# Shaping a helical minibinder for an SMI1/KNR4 family protein

The target is an SMI1/KNR4 family protein from Acinetobacter modestus, and the sequence used here may represent just one domain of it.

Target sequence: MDIKVRKRSYDIDESVVIAFEKKHNLRIPDQYRQFLIQYNVASVEPFYFFTKHVNDIKPNDSTNDELGVFFGFAGADDPEWDLEWHMDIYVDSGRLSTDFLPIAADGAGNPICIGVADAVYGKIFIWWHEKENDLTCLADDFDSFLNSLRDD

Starting binder, 91 residues: MRRRRDELRFRESLFRFRRDNLRYLYSRYQSGSMSGDNADDYEELLIEQYEELLSDNEGISDRQRRIARRMFRYFIDLFRFLYARNHRRRR

In silico complex, binder last:
Amino acid sequence: MDIKVRKRSYDIDESVVIAFEKKHNLRIPDQYRQFLIQYNVASVEPFYFFTKHVNDIKPNDSTNDELGVFFGFAGADDPEWDLEWHMDIYVDSGRLSTDFLPIAADGAGNPICIGVADAVYGKIFIWWHEKENDLTCLADDFDSFLNSLRDD
Amino acid sequence: MRRRRDELRFRESLFRFRRDNLRYLYSRYQSGSMSGDNADDYEELLIEQYEELLSDNEGISDRQRRIARRMFRYFIDLFRFLYARNHRRRR
């Protein structure tokens, strides 16, 4: 599948990513790490994906979800796209386990996360933020997640 | 054609709603100006913004209304979290 990537912020180099990894004592999984170095803050097309929420009782007209802009090193200029800010409000706060790194959000503000702990390493999740500890695995790795994106 | 246009308008409304509120909360939290009065003031402002979003997008589906409500709830929860965190530090 052909994924179109559009940069939404300035370019970075690997040193910025290394500094982030050292600060948070984590290693970003390679597929996403290379995407982050190459594009920083970016949107992709297509951007729809399917999800099945276990707690959804009604017939599923809500299975088609929208991926927003991937976070990056946007800083104070664009905090809505800033990786560090989303780490602070979700992970450093204790609202989301340190097993996960938020990398984007869906159309309703649910964080899209990549696993950074051994048990979940490299896997892509959505955190249904209205319910505690309610995560759904979307893909086994970042490239598989990108390849799953579709038009509406 | 009208359905696609309404969908695009709604997505733009949600985008602006999310962006404006994330920027607002970032600014208030970084400056340390999350006071006791801000909890009531911000939640009232958020309700007004949410009602305006729905008013501007009256033709949206029940699914789209649920998405908007989830986004609204997201910011209520985030504000309350940041407010509590900021006040624990100052005590």

The site on the target combines an acidic loop (D77, D78, E80), a helix bearing W85, H86, I89 and Y90, and a run of small residues from G107 to G109. Nearby loops contribute F47 and E66. The binder meets this surface with its first and third helices.

All structures and outcomes here are computed predictions, untested by experiment. Each step makes one or more swaps in the template, the best design so far, and is judged against it.

Step 1. L14K, Y26F and M71A together are predicted to diminish binding. In the template, L14 grazes target G107, Y26 rests on A76, P79 and W85, and M71 covers A108 and G109. The swaps add a charge, remove a hydroxyl and shorten a nonpolar side chain. The variant has no reliable pose, and the loss cannot be assigned to any one swap.

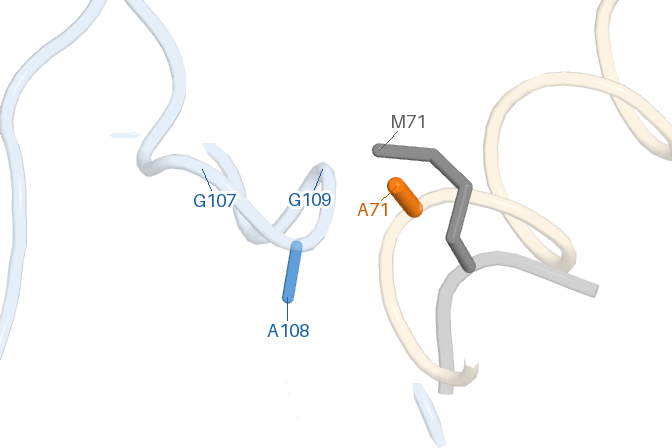
The M71A swap beside target G107, A108 and G109, with the old side chain in gray, the new one in orange and target residues in blue. In every panel, a dashed line is a polar contact in that particular model; a bond that most other predictions lack is treated as absent in the text.

Step 2. R11H, in the first helix, is predicted to be neutral. Arginine lies against target F47 and E66 and forms a salt bridge with the latter, whereas histidine offers E66 a hydrogen bond. The ion pair appears dispensable when another polar contact replaces it. The template is unchanged.

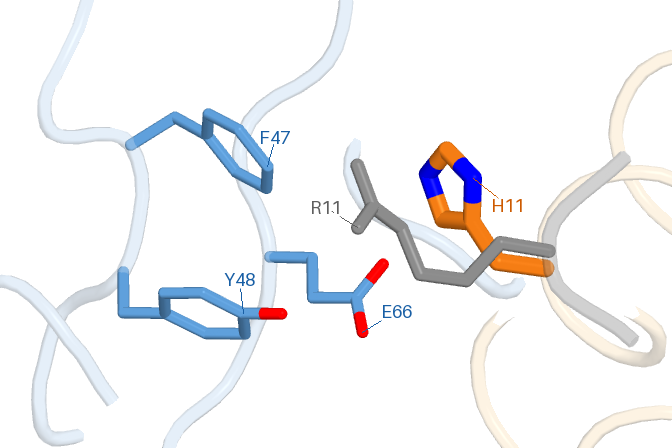
R11H with target F47, Y48 and E66.

Step 3. R23Y is predicted to weaken binding. Binder R23 forms salt bridges with target D78 and E80, donates a hydrogen bond to the D77 backbone and lies against P79 and E80. No trustworthy pose emerges with tyrosine. Its neutral ring probably cannot replace a flexible, positive side chain on so acidic a loop, and R23 stays.

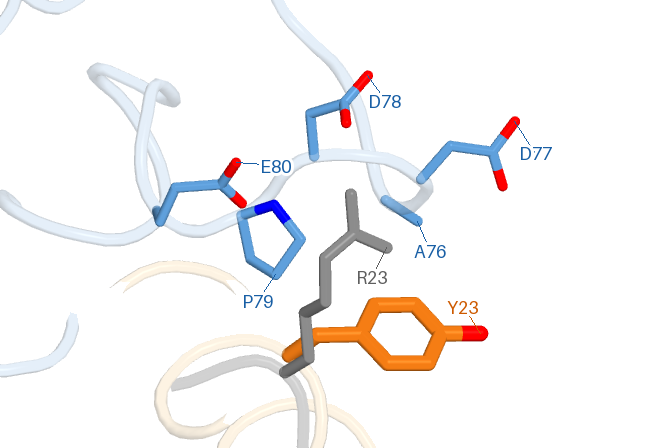
R23Y with the target loop from A76 to E80.

Step 4. L22R is predicted to be strongly deleterious. The template's leucine leans on target E80, so a positive charge might seem suitable, yet the variant cannot be placed with confidence. Arginine may be too long here, or its charge poorly accommodated, although no new contacts are available to confirm this.

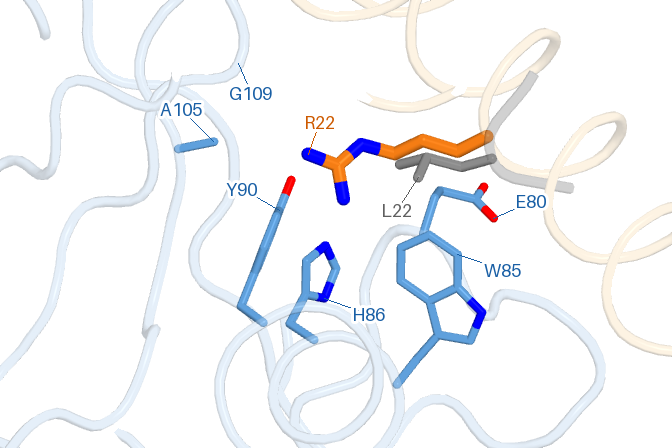
L22R with target E80, W85, H86, Y90, A105 and G109.

Step 5. Y26W underperforms in silico. Tyrosine fits against target A76, P79 and W85, a nonpolar patch well suited to an aromatic ring. Tryptophan leaves the pose uncertain, which suggests that its larger double ring does not fit the same space. The template keeps Y26.

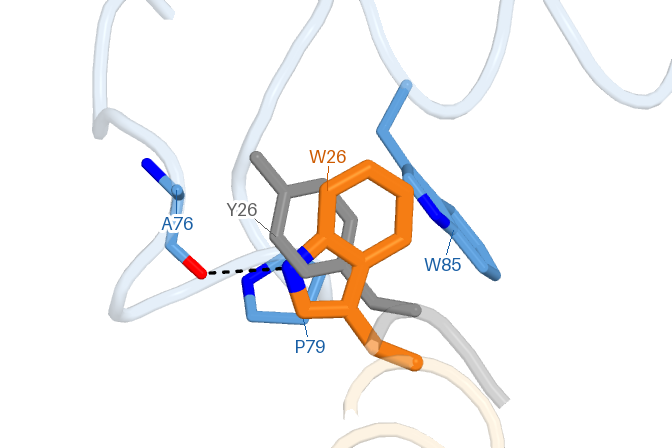
Y26W with target A76, P79 and W85.

Step 6. R63N, in the third helix, leaves predicted binding essentially unchanged. Arginine donates hydrogen bonds to the backbone of target D61 and N64, while the shorter asparagine makes no lasting contact. Those bonds evidently add little, perhaps because water can satisfy the same groups. The swap is not adopted.

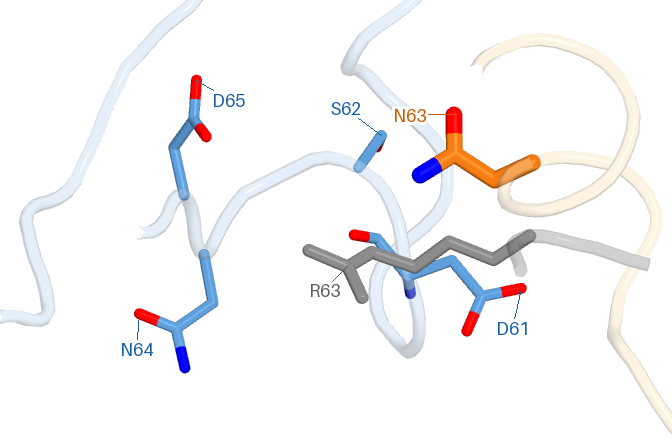
R63N with target D61, S62, N64 and D65.

Step 7. Y74F is predicted to boost binding. Tyrosine, on the third helix, packs against target Y90 and H129 and hydrogen bonds to Y90. Phenylalanine gives up that bond, stays against Y90 and reaches R95. Elsewhere, binder E7 is no longer close to the like-charged D152, while R11 loses F47 and R63 loses its bond to N64. The hydroxyl may cost more to strip of water than its bond repays. This variant becomes the template.

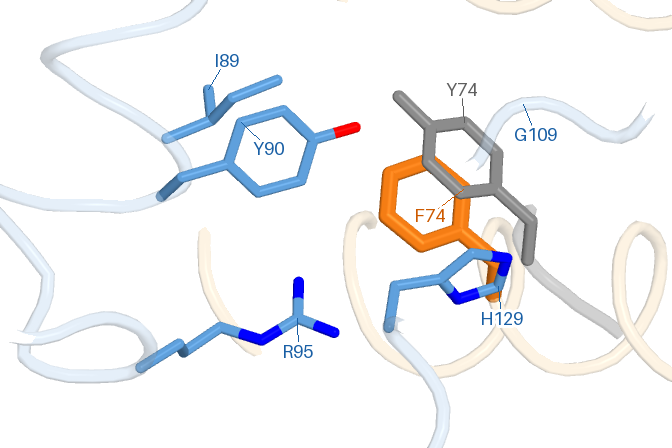
Y74F with target I89, Y90, R95, G109 and H129.

Step 8. The combination of R11H, R18Y and L22Q outperforms the template in silico. H11 trades the salt bridge to target E66 for a hydrogen bond and touches F47. Y18 hydrogen bonds to H86, as arginine did, and adds packing against W81 and A105. Q22 keeps leucine's contact with E80 and gains a hydrogen bond to W85, so this position can take a neutral polar group.

The pose also shifts: binder R4 pairs with target D151, L14 settles on G107, and E7 again approaches D152. R11H was neutral alone on an earlier template, which hints at the other two swaps, but neither is isolated. All three are carried forward.

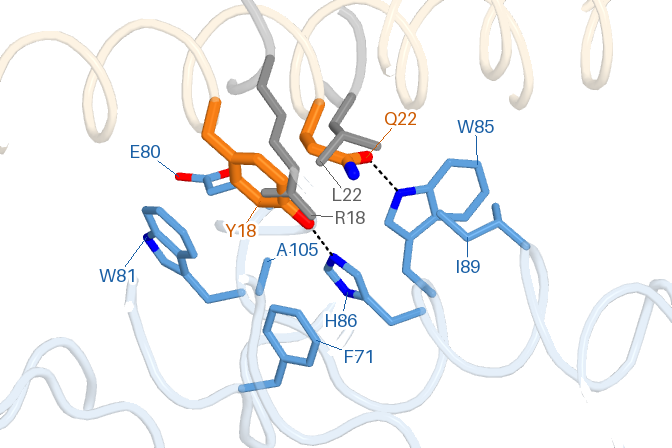
R18Y and L22Q with target F71, E80, W81, W85, H86, I89 and A105.

Step 9. R19A is predicted to strengthen binding. Arginine lies against target E80 and W81 without forming a salt bridge, and alanine touches both with only a methyl group. Binder H11 gains a hydrogen bond to the L67 backbone, F15 moves from V69 and W81 onto L67 and G68, and I67 loses A108. Removing a long, charged side chain plausibly lets the first helix seat better. A19 enters the template.

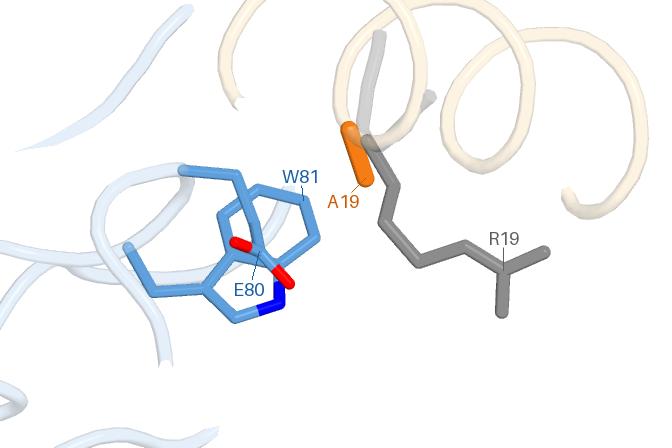
R19A with target E80 and W81.

Step 10. E7Q, L8K and R85L are predicted to be neutral as a set. Binder E7 only brushes target Y48, whereas Q7 rests on D152. K8 exchanges leucine's packing on F47 for a salt bridge with E45. L85 forfeits arginine's salt bridge with D88 and scarcely reaches S93. Gains and losses may cancel, or each may be small. None of the swaps is kept.

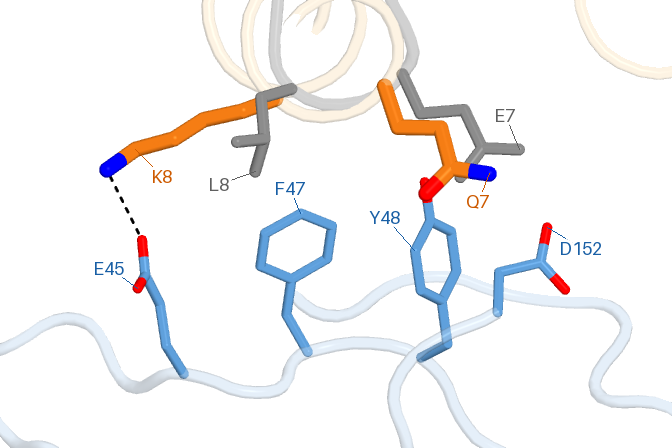
L8K and E7Q with target E45, F47, Y48 and D152.

Step 11. Q64E has no appreciable effect on predicted binding. The glutamine, on the third helix, has no stable target contact, and glutamate brings a negative charge near target E66. Binder F10 picks up packing on E66 as H11 loses it. Any repulsion seems mild or compensated, and the template stands.

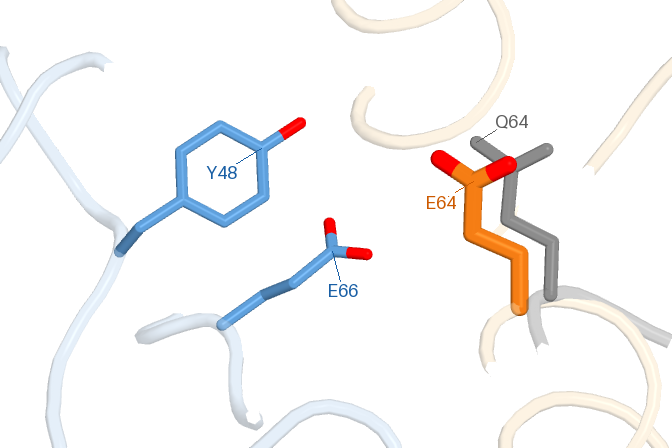
Q64E with target Y48 and E66.

Step 12. R2Q performs on a par with the template in silico. Neither side chain holds a contact with the target from this position at the start of the first helix, which probably explains why losing the charge matters little. R2 remains.

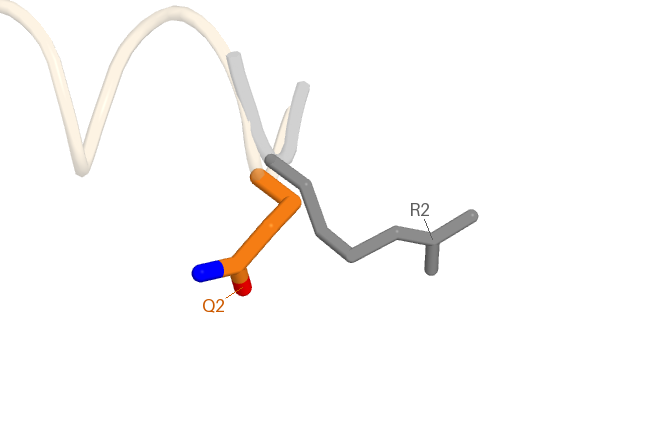
R2Q, with no target residue near enough to be drawn.

Step 13. M71Y is predicted to be deleterious. Methionine lies across target G107, A108 and G109. Tyrosine retains these contacts and adds a hydrogen bond to the D106 backbone, while binder R63 regains its bond to N64. The contacts do not explain the loss. One possibility is that a flexible chain follows this backbone-rich surface better than a rigid ring. The template retains M71.

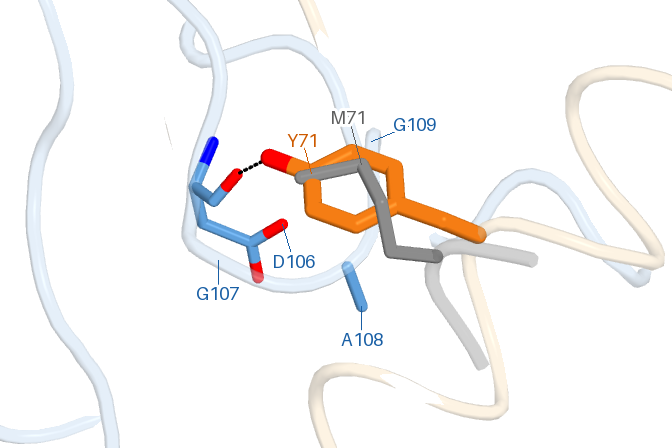
M71Y with target D106, G107, A108 and G109.

Step 14. With A19N, predicted binding holds about level. Asparagine touches target E80 but lacks alanine's contact with W81. Binder Y18 also loses W81, and H11 loses its bond to the L67 backbone. Taken with step 9, this suggests that a short, uncharged side chain matters more here than those particular contacts. Alanine stays.

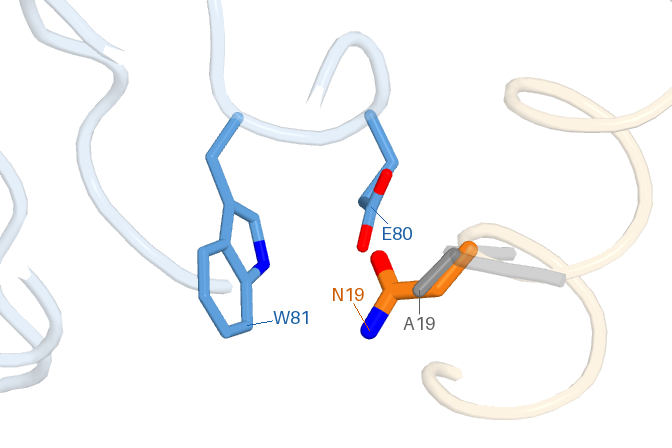
A19N with target E80 and W81.

Step 15. E7Q on its own is predicted to be neutral. Glutamate makes only glancing contact with target Y48, and glutamine does the same with Y48 and D152. The position seems too peripheral for its charge to count, and the template is unaltered.

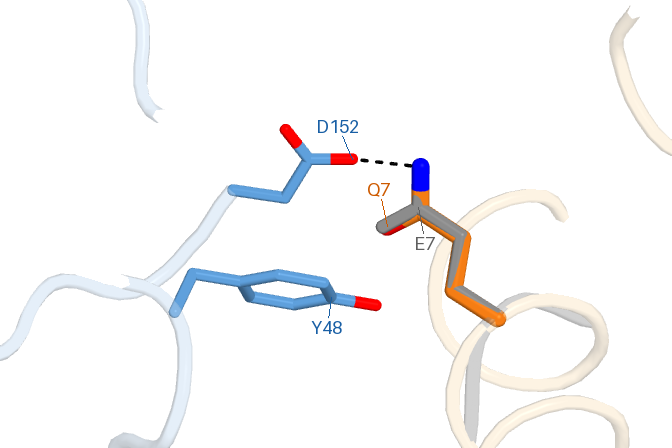
E7Q with target Y48 and D152.

Step 16. Q30M is predicted neither to boost nor to diminish binding. Glutamine, on the first helix, skims target W85, and methionine finds no persistent contact. The added nonpolar surface apparently goes unused, so Q30 is retained.

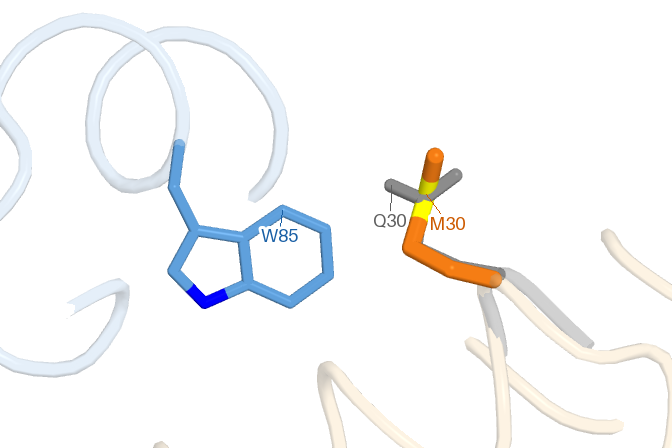
Q30M with target W85.

The best design overall is the template from step 9, carrying R11H, R18Y, R19A, L22Q and Y74F. It outperforms the starting binder in silico by a wide margin, and its interface is predicted with confidence.

Final binder: MRRRRDELRFHESLFRFYADNQRYLYSRYQSGSMSGDNADDYEELLIEQYEELLSDNEGISDRQRRIARRMFRFFIDLFRFLYARNHRRRR

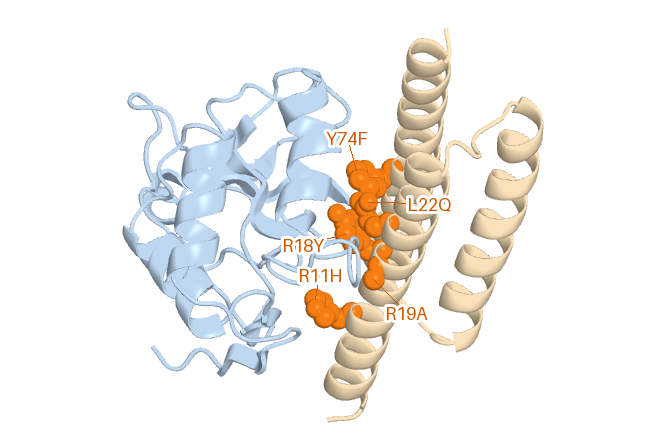
The final complex, with the target in pale blue, the binder in pale orange and side chains that differ from the start as orange spheres.

On the binder's first helix, the predictions favor arginine at 23 for the target's acidic loop, tyrosine at 26 for A76, P79 and W85, and a short, uncharged residue at 19 beside E80 and W81. They also favor Y18 and Q22, tested only in combination, which pair packing with hydrogen bonds to target H86 and W85. Position 11 accepts either histidine or arginine opposite E66.

On the third helix, the predictions favor flexible methionine at 71 over target G107 to G109, and phenylalanine at 74 against Y90. Binder L14, F15, Y29, L78, F81 and L82 supply further packing in the model, though their individual contributions are untested. Swaps at 2, 7, 30, 63 and 64 make little predicted difference.

The choices to avoid, by these predictions, are arginine at 22 above all, tyrosine at 23 or 71, tryptophan at 26, and a return to arginine at 19 or tyrosine at 74. Although the site is acidic, positive charge appears useful only where it is well placed, and an extra hydrogen bond does not guarantee stronger predicted binding.